Student: The target is a globin from the bacterium Motilimonas, and the binder is a nanobody.
Target, numbered in order along the chain: MMKNFDQIFNDSYERIIYRGDQGDAFFSLFYELFIASSPAVAEMFREIDLSKQKLMLQRSLYLAMDFASTRIETEAIKKYADVHGPSQLDVPANMYVLWLEALIKAVKSHDPRFNADIELAWKLVLSPLILYMSAHSS
Starting nanobody, also numbered in order along its chain rather than by an antibody scheme: EVQLVESGGGLVQPGGSLRLSCAASDYTISDYFNGWYRQAPGKGREFVAAISSGGSTFYADSVKGRFTISRDNSKNTVYLQMNSLRAEDTAVYYCAALRSRGKPRFYWGQGTQVTVSS

A model of the two together, with the target as the first chain:
Amino acid sequence: MMKNFDQIFNDSYERIIYRGDQGDAFFSLFYELFIASSPAVAEMFREIDLSKQKLMLQRSLYLAMDFASTRIETEAIKKYADVHGPSQLDVPANMYVLWLEALIKAVKSHDPRFNADIELAWKLVLSPLILYMSAHSS
Amino acid sequence: EVQLVESGGGLVQPGGSLRLSCAASDYTISDYFNGWYRQAPGKGREFVAAISSGGSTFYADSVKGRFTISRDNSKNTVYLQMNSLRAEDTAVYYCAALRSRGKPRFYWGQGTQVTVSS
Repeated sequence: MMKNFDQIFNDSYERIIYRGDQGDAFFSLFYELFIASSPAVAEMFREIDLSKQKLMLQRSLYLAMDFASTRIETEAIKKYADVHGPSQLDVPANMYVLWLEALIKAVKSHDPRFNADIELAWKLVLSPLILYMSAHSS
Repeated sequence: EVQLVESGGGLVQPGGSLRLSCAASDYTISDYFNGWYRQAPGKGREFVAAISSGGSTFYADSVKGRFTISRDNSKNTVYLQMNSLRAEDTAVYYCAALRSRGKPRFYWGQGTQVTVSS
């Protein structure tokens, strides 16, 4: 039987997000790990109020899920890339690697069923957006 | 203002153990991501271990299985239990705290020397 990685991802996401706090502990851990991963990331967030950033992560995850499914360069994805690109935030390509690593660590911590298939499912869903964003970085 | 004071460093034989402590002043340590970092002479500062505000723990591969991070919220103190020490563990060990509310800020202790030598 072939594994359905879209379903594996969706089940993992639901276990993490729909556990009473609507994902707040998961989002908080992600930002702690990401910001702690390098001084460059810490500097990027220095003036950003973290209490407001969980909505941004949630929006990024929805965008990644949509792009993985459709592969359509919508106006939403183009705007998202522009904000993170050289003319605005100027996010370097290596930060997307750190972003993914922090996210997987947070999933491992918060999904009680975490295993290699779940890790792969998250990577497969997120990689199309990460590749798109890296191609539009400095 | 967050202040962090390390203690427990010293000279120890290979295979020995040390327990580092990091006492926080004027702050609730459970609201922070707390970490241990180390710096050997001539090298950059490297990550050793962390405990998140939610209590999850993380370790560098080089120390996994030998070091244990923990905290005692009643004493407002973070610990690093270091077992099976090796010469390559010789470094100045720094306690760090990342404020996880509002705008993020890193705070660092002064460091404590750990020397593993015969």
The structures and the effect of every change are computed, read from how a structure prediction model rates the interface, and nothing here is measured. The first variant carries one mutation, S53R, in CDR2. In the parent, binder Ser53 hydrogen-bonds target Glu32 through both its backbone and its side chain. What does arginine do there?

Tutor: The variant is predicted to bind better, so it becomes the parent. Arg53 gives up the serine's bonds, forms a salt bridge with target Glu32 and hydrogen-bonds target Ser28. The likely reason is charge: a positive side chain now faces an acidic one. Nearby, binder Phe33 also gains packing on target Leu29, and binder Phe58 on target Lys105.

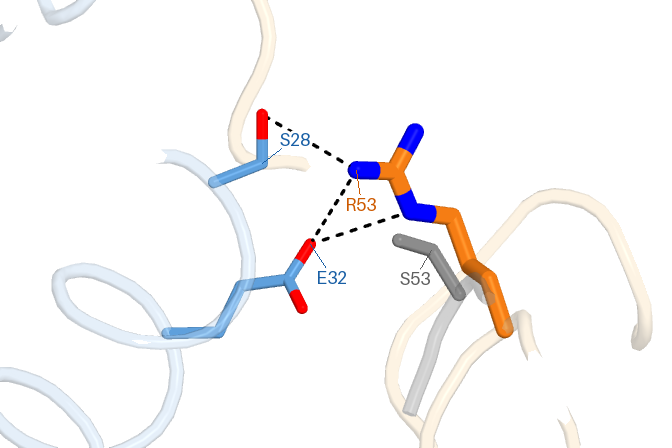
S53R beside target Ser28 and Glu32, with the old side chain in gray, the new one in orange and the target residues in blue. Throughout, dashed lines are the polar contacts of just the one model drawn; only those that persist from model to model count as bonds in the text.

Student: The next variant combines F58L in CDR2 with L98R and P104M in CDR3. In the parent, Phe58 packs on target Leu29, Leu33 and Lys105; Leu98 on Glu32 and Ile35; and Pro104 on Ile35, Phe45 and Leu50. How does the trio fare?

Tutor: By the model, it is far less likely to bind, and the parent stays. The model no longer places the binder with any confidence, so there are no new contacts to read. L98R may contribute, since it puts a charge where a greasy side chain sat against Ile35, but the three mutations came together and none can be singled out.

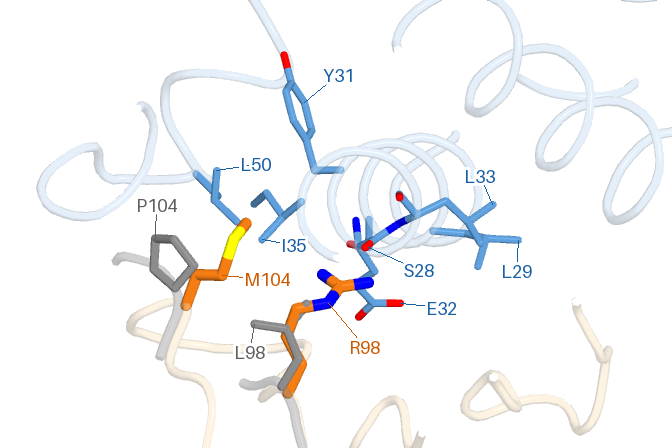
L98R and P104M laid onto the earlier design's pose, near target Ser28, Leu29, Tyr31, Glu32, Leu33, Ile35 and Leu50.

Student: Now S56G in CDR2, with S100T and K103R in CDR3. Ser56 has only a faint contact with target Ser109. Ser100 hydrogen-bonds and packs on target Glu32, while Lys103 packs on target Glu47 and forms a salt bridge with it. All three swaps look modest. Are they?

Tutor: The variant is predicted to bind worse, so the parent is kept. Yet most contacts survive: Thr100 still bonds and packs on Glu32 and adds packing on target Leu50, and Arg103 keeps both the packing and the salt bridge with Glu47. Only the faint touch at position 56 disappears. The contacts don't explain the drop.

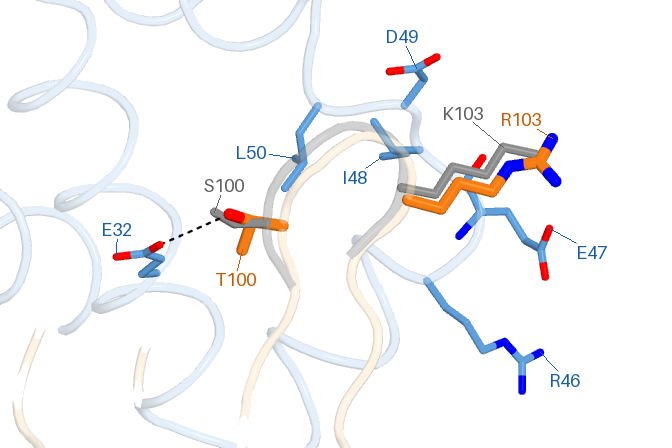
S100T and K103R near target Glu32, Arg46, Glu47, Ile48, Asp49 and Leu50.

Student: The next variant stays within CDR3: G102Q, K103R and F106G. Gly102 makes a backbone-to-backbone hydrogen bond with target Leu50, Lys103 holds Glu47 as before, and Phe106 packs on target Ile35. What happens?

Tutor: The mutations together are predicted to diminish binding sharply, and the parent is unchanged. No dependable placement remains. Arg103 held Glu47 in the previous variant, so attention shifts to the other two. F106G removes a whole aromatic side chain, and G102Q adds bulk where there was none; either could matter, but this variant can't separate them.

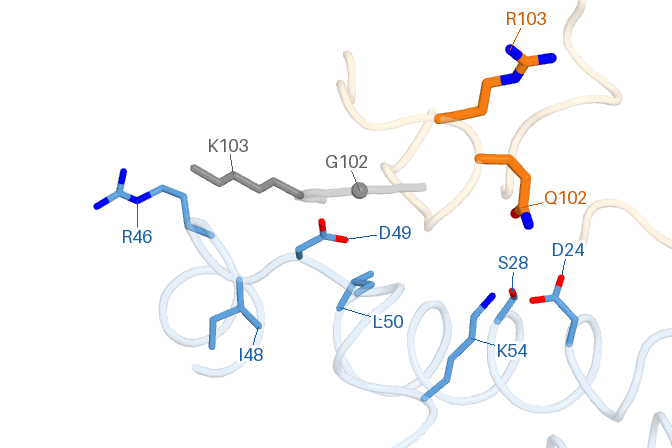
G102Q and K103R laid onto the earlier design's pose, near target Asp24, Ser28, Arg46, Ile48, Asp49, Leu50 and Lys54.

Student: Next come S52V and R53Y in CDR2, plus G102N in CDR3. Ser52 only grazes target Leu29. Arg53 has its salt bridge with Glu32 and its bond to Ser28, and Gly102 has its backbone bond to Leu50.

Tutor: The modelled interaction gets much weaker, and the parent stays in place. Again the model settles on no reliable arrangement. One plausible factor is charge: tyrosine is neutral at physiological pH, so it can't replace arginine's salt bridge with Glu32. Asparagine at 102 may also add to the trouble, and the variant doesn't say how much each mutation costs.

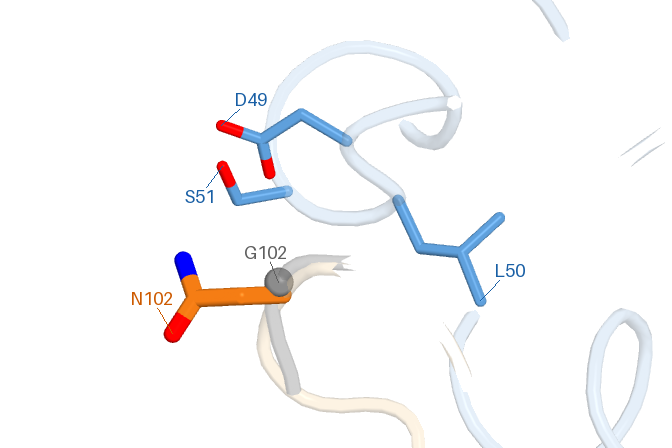
G102N near target Asp49, Leu50 and Ser51.

Student: Here is a mutation on its own: P104A, in CDR3. Pro104 packs on target Ile35, Phe45 and Leu50. Is alanine enough?

Tutor: Not in this parent: the variant is predicted to bind much worse and isn't carried forward. Ala104 does pick up backbone-to-backbone hydrogen bonds with target Glu47 and Ile48, but it packs only on Leu50. Binder Arg105 gains a salt bridge with Glu47 while Lys103 loses its own. The probable cost is size, because the smaller side chain no longer reaches Ile35 and Phe45.

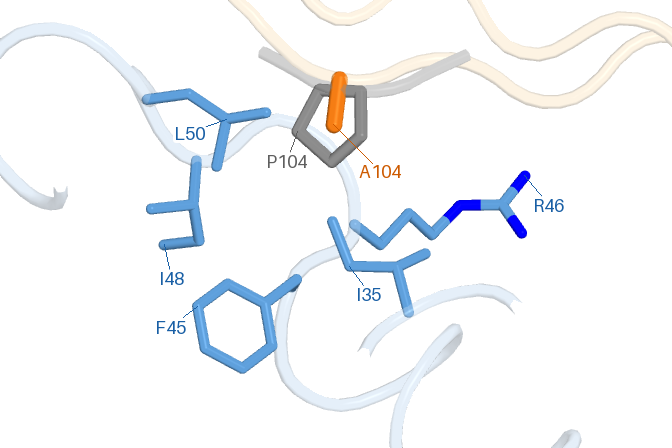
P104A near target Ile35, Phe45, Arg46, Ile48 and Leu50.

Student: The next variant has F58V in CDR2, with G102M and K103V in CDR3. Phe58 packs on Leu29, Leu33 and Lys105, Gly102 bonds Leu50 through its backbone, and Lys103 pairs with Glu47. Does a greasier set help?

Tutor: It is much less likely to bind, by the model, and the parent remains. No trustworthy pose comes out. Valine at 103 has no charge to offer Glu47, and valine at 58 is smaller than phenylalanine, so lost charge and lost packing are both reasonable suspects. The effect belongs to the set, not to any one member.

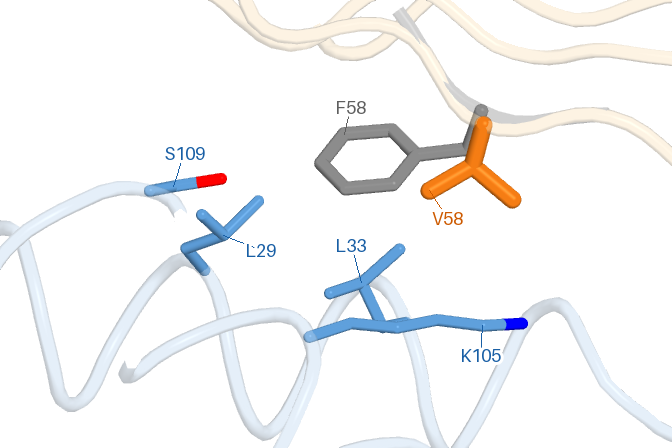
F58V laid onto the earlier design's pose, near target Leu29, Leu33, Lys105 and Ser109.

Student: Now three CDR3 mutations: L98F, S100N and G102H. Leu98 packs on Glu32 and Ile35, Ser100 bonds and packs on Glu32, and Gly102 has the backbone bond to Leu50.

Tutor: Binding is predicted to fall steeply, and the parent is retained. The model can't place this binder convincingly either. Phenylalanine is still greasy and asparagine can still hydrogen-bond, so lost chemical character isn't an obvious answer. All three new side chains are larger, and crowding is a possible explanation, though an unproven one.

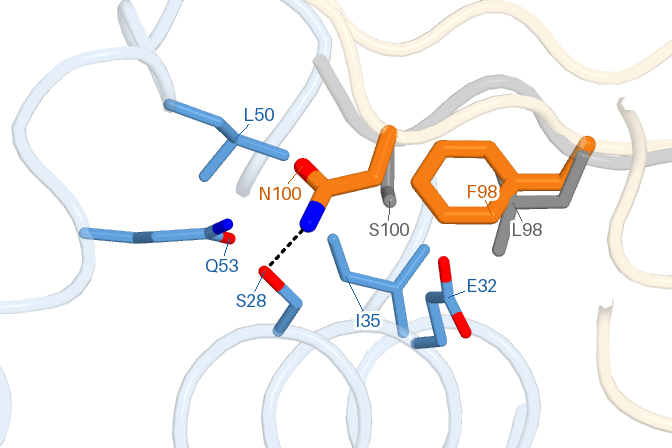
L98F and S100N near target Ser28, Glu32, Ile35, Leu50 and Gln53.

Student: This variant brings in R53K in CDR2, with K103R and F106R in CDR3. Arg53 bridges to Glu32 and bonds Ser28, Lys103 pairs with Glu47, and Phe106 packs on Ile35. Two of the swaps keep the positive charge. Does that protect it?

Tutor: It doesn't: the variant is predicted to bind far worse, and the parent stands. With no firm placement, there are no new contacts to compare. F106R is the change in character, swapping a greasy aromatic for a charged side chain beside Ile35, so it is a fair suspect. Still, R53K is never tested alone, so its share is unknown.

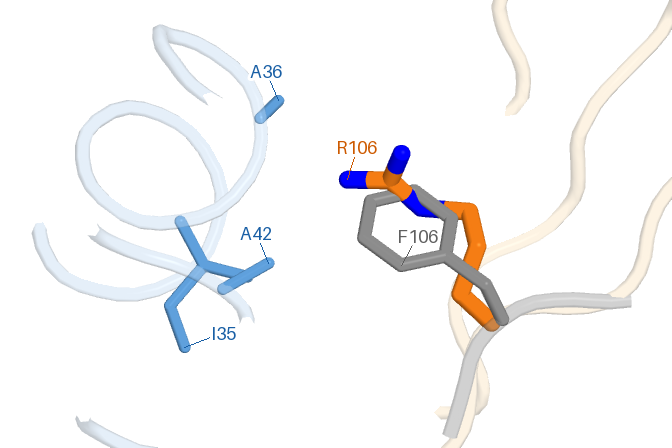
F106R laid onto the earlier design's pose, near target Ile35, Ala36 and Ala42.

Student: Next, F33L in CDR1, R53S in CDR2 and P104A in CDR3. Phe33 packs on target Leu29, Glu32, Leu33 and Ala36. Arg53 and Pro104 have the contacts we've already described. So serine returns at 53, and P104A comes back in company.

Tutor: The variant is predicted to bind worse than the parent, which is kept, though the drop is smaller than for P104A alone. Leu33 packs only on Glu32 and Ala36. Ser53 recovers its backbone and side-chain hydrogen bonds to Glu32 but has no salt bridge. Ala104 again bonds the backbone of Glu47 and Ile48 and packs on Leu50. Lost charge pairing and lost packing both fit the decline, in unknown proportions.

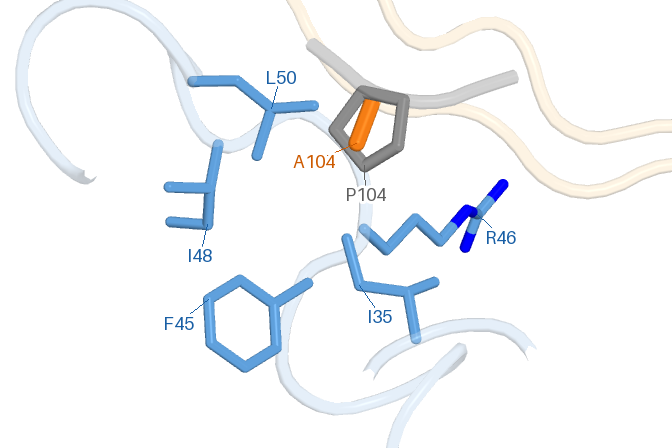
P104A near target Ile35, Phe45, Arg46, Ile48 and Leu50, in the variant that also carries F33L and R53S.

Student: Position 33 now changes alone, with F33H. Phe33 packs on Leu29, Glu32, Leu33 and Ala36. Can another aromatic ring stand in?

Tutor: The model expects much weaker binding, so the parent is unchanged. This time the loss belongs to a single mutation, although without a confident pose its new contacts can't be read. Histidine is aromatic but more polar, which probably suits a neighborhood containing Leu29, Leu33 and Ala36 less well.

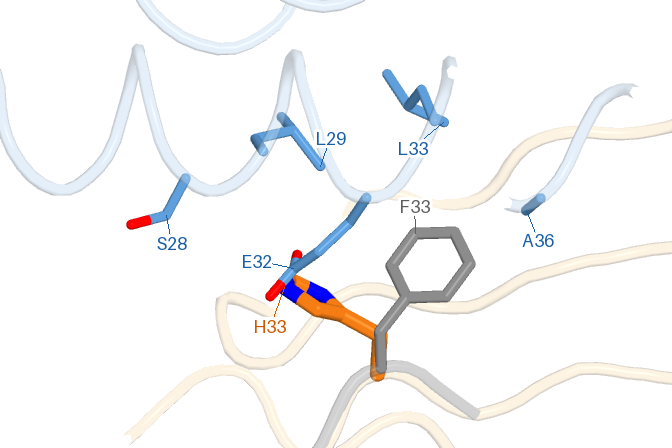
F33H laid onto the earlier design's pose, near target Ser28, Leu29, Glu32, Leu33 and Ala36.

Student: Another single mutation: F106I in CDR3. Phe106 packs on Ile35. What does a smaller greasy side chain do?

Tutor: Very little: predicted binding is about the same, and the parent is kept. Ile106 makes only slight contact with target Ile35 and Ala42, while binder Pro104 gains packing on target Arg46. The likely reading is that this position can do without an aromatic ring when the replacement is still greasy.

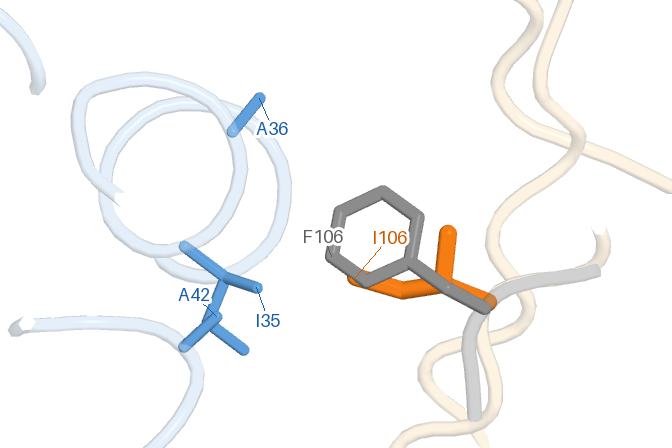
F106I near target Ile35, Ala36 and Ala42.

Student: Now F33L, P104A and F106M together. Phe33 packs on Leu29, Glu32, Leu33 and Ala36; Pro104 on Ile35, Phe45 and Leu50; and Phe106 on Ile35. Two of these mutations have appeared before, so what does the new combination give?

Tutor: The combination is predicted to boost binding, and it becomes the new parent. Leu33 packs on Glu32 and Ala36, Ala104 makes its backbone bonds with Glu47 and Ile48 and packs on Leu50, and Met106 packs on Ala42. Elsewhere, binder Arg99 gains a salt bridge with Glu47 as Lys103 loses its own, Arg53 adds packing on Glu32, and framework Arg45 packs on target Pro39. The new contacts may offset the lost packing. P104A alone was costly, so the gain belongs to the combination, and no single mutation earns the credit.

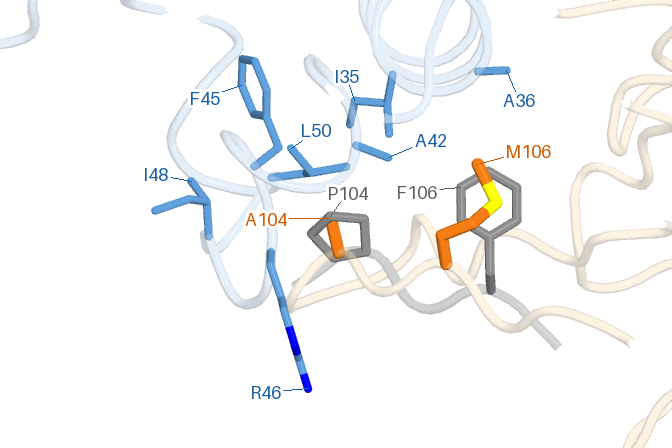
P104A and F106M near target Ile35, Ala36, Ala42, Phe45, Arg46, Ile48 and Leu50.

Student: From this parent, the next variant makes S100H, K103E and R105F in CDR3. Ser100 bonds and packs on Glu32. Lys103 now packs on target Glu47, Ile48 and Asp49. Arg105 packs on target Arg46, despite the like charge, and forms a salt bridge with Glu47.

Tutor: The modelled interaction becomes far weaker, and the parent holds. The pose is lost. Charge offers a sensible inference: K103E puts a negative side chain near acidic Glu47 and Asp49, and R105F removes a positive partner of Glu47. S100H came along too, so the blame can't be divided.

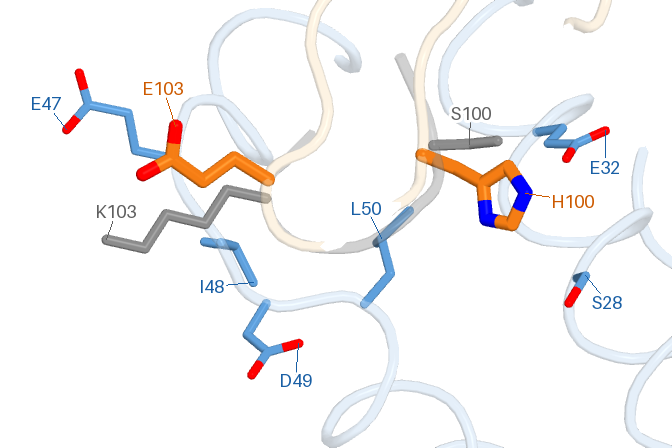
S100H and K103E near target Ser28, Glu32, Glu47, Ile48, Asp49 and Leu50.

Student: And F58R in CDR2, with G102H and K103G in CDR3? Phe58 packs on Leu29, Leu33 and Lys105, Gly102 bonds the Leu50 backbone, and Lys103 packs on Glu47, Ile48 and Asp49.

Tutor: This variant is predicted to bind much worse, so the parent is not replaced. Once more there is no credible placement. F58R would bring a positive charge close to target Lys105 and into greasy surroundings, which is a likely problem, but the other two mutations may share in the loss.

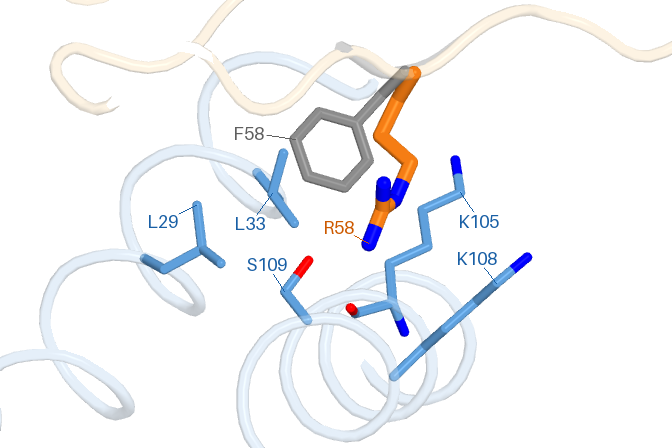
F58R laid onto the earlier design's pose, near target Leu29, Leu33, Lys105, Lys108 and Ser109.

Student: Which design stands at the end, and how does it compare with the start?

Tutor: It is the parent carrying F33L, S53R, P104A and F106M, predicted to bind far better than the starting nanobody.
Final design: EVQLVESGGGLVQPGGSLRLSCAASDYTISDYLNGWYRQAPGKGREFVAAISRGGSTFYADSVKGRFTISRDNSKNTVYLQMNSLRAEDTAVYYCAALRSRGKARMYWGQGTQVTVSS

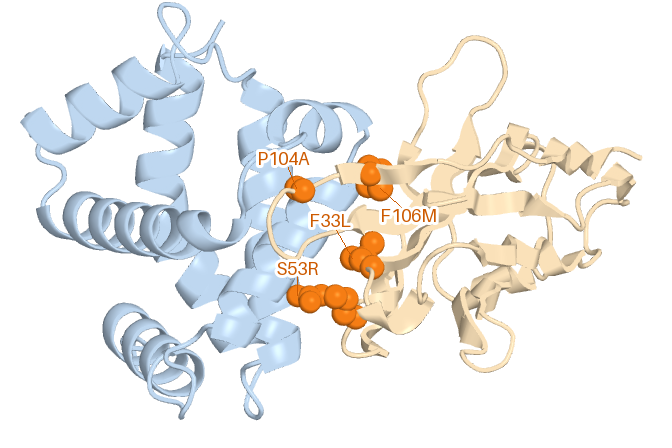
The whole final complex, with the target in pale blue, the binder in pale orange and the side chains that differ from the start as orange spheres.

Student: So what does this target want from a binder?

Tutor: The predictions favor matching two kinds of surface. Around target Leu29, Leu33, Ile35 and Ala36, they favor greasy side chains: Phe58, Leu98, and phenylalanine or leucine at 33, where histidine alone is costly. Position 106 accepts phenylalanine or isoleucine about equally, and methionine within the final combination; glycine and arginine appear only in variants that fare badly.

Near the acidic residues, they favor positive charge. Arg53 facing Glu32 is the clearest single gain. Around Glu47, Arg99 and Arg105 form salt bridges in the final design, with Lys103 packed alongside. Avoiding a negative charge at 103 is sensible, though that was tested only in company, and even arginine there never appears in a better variant.

Keep Ser100 for its contact with Glu32, and Gly102 for its backbone bond to Leu50. Every variant that replaces either is predicted to do worse, but always alongside other mutations, so this is caution rather than proof. Position 104 depends on context: alanine is costly alone, yet it belongs to the best combination. A mutation's value can change with its neighbors, so it is worth testing both alone and together.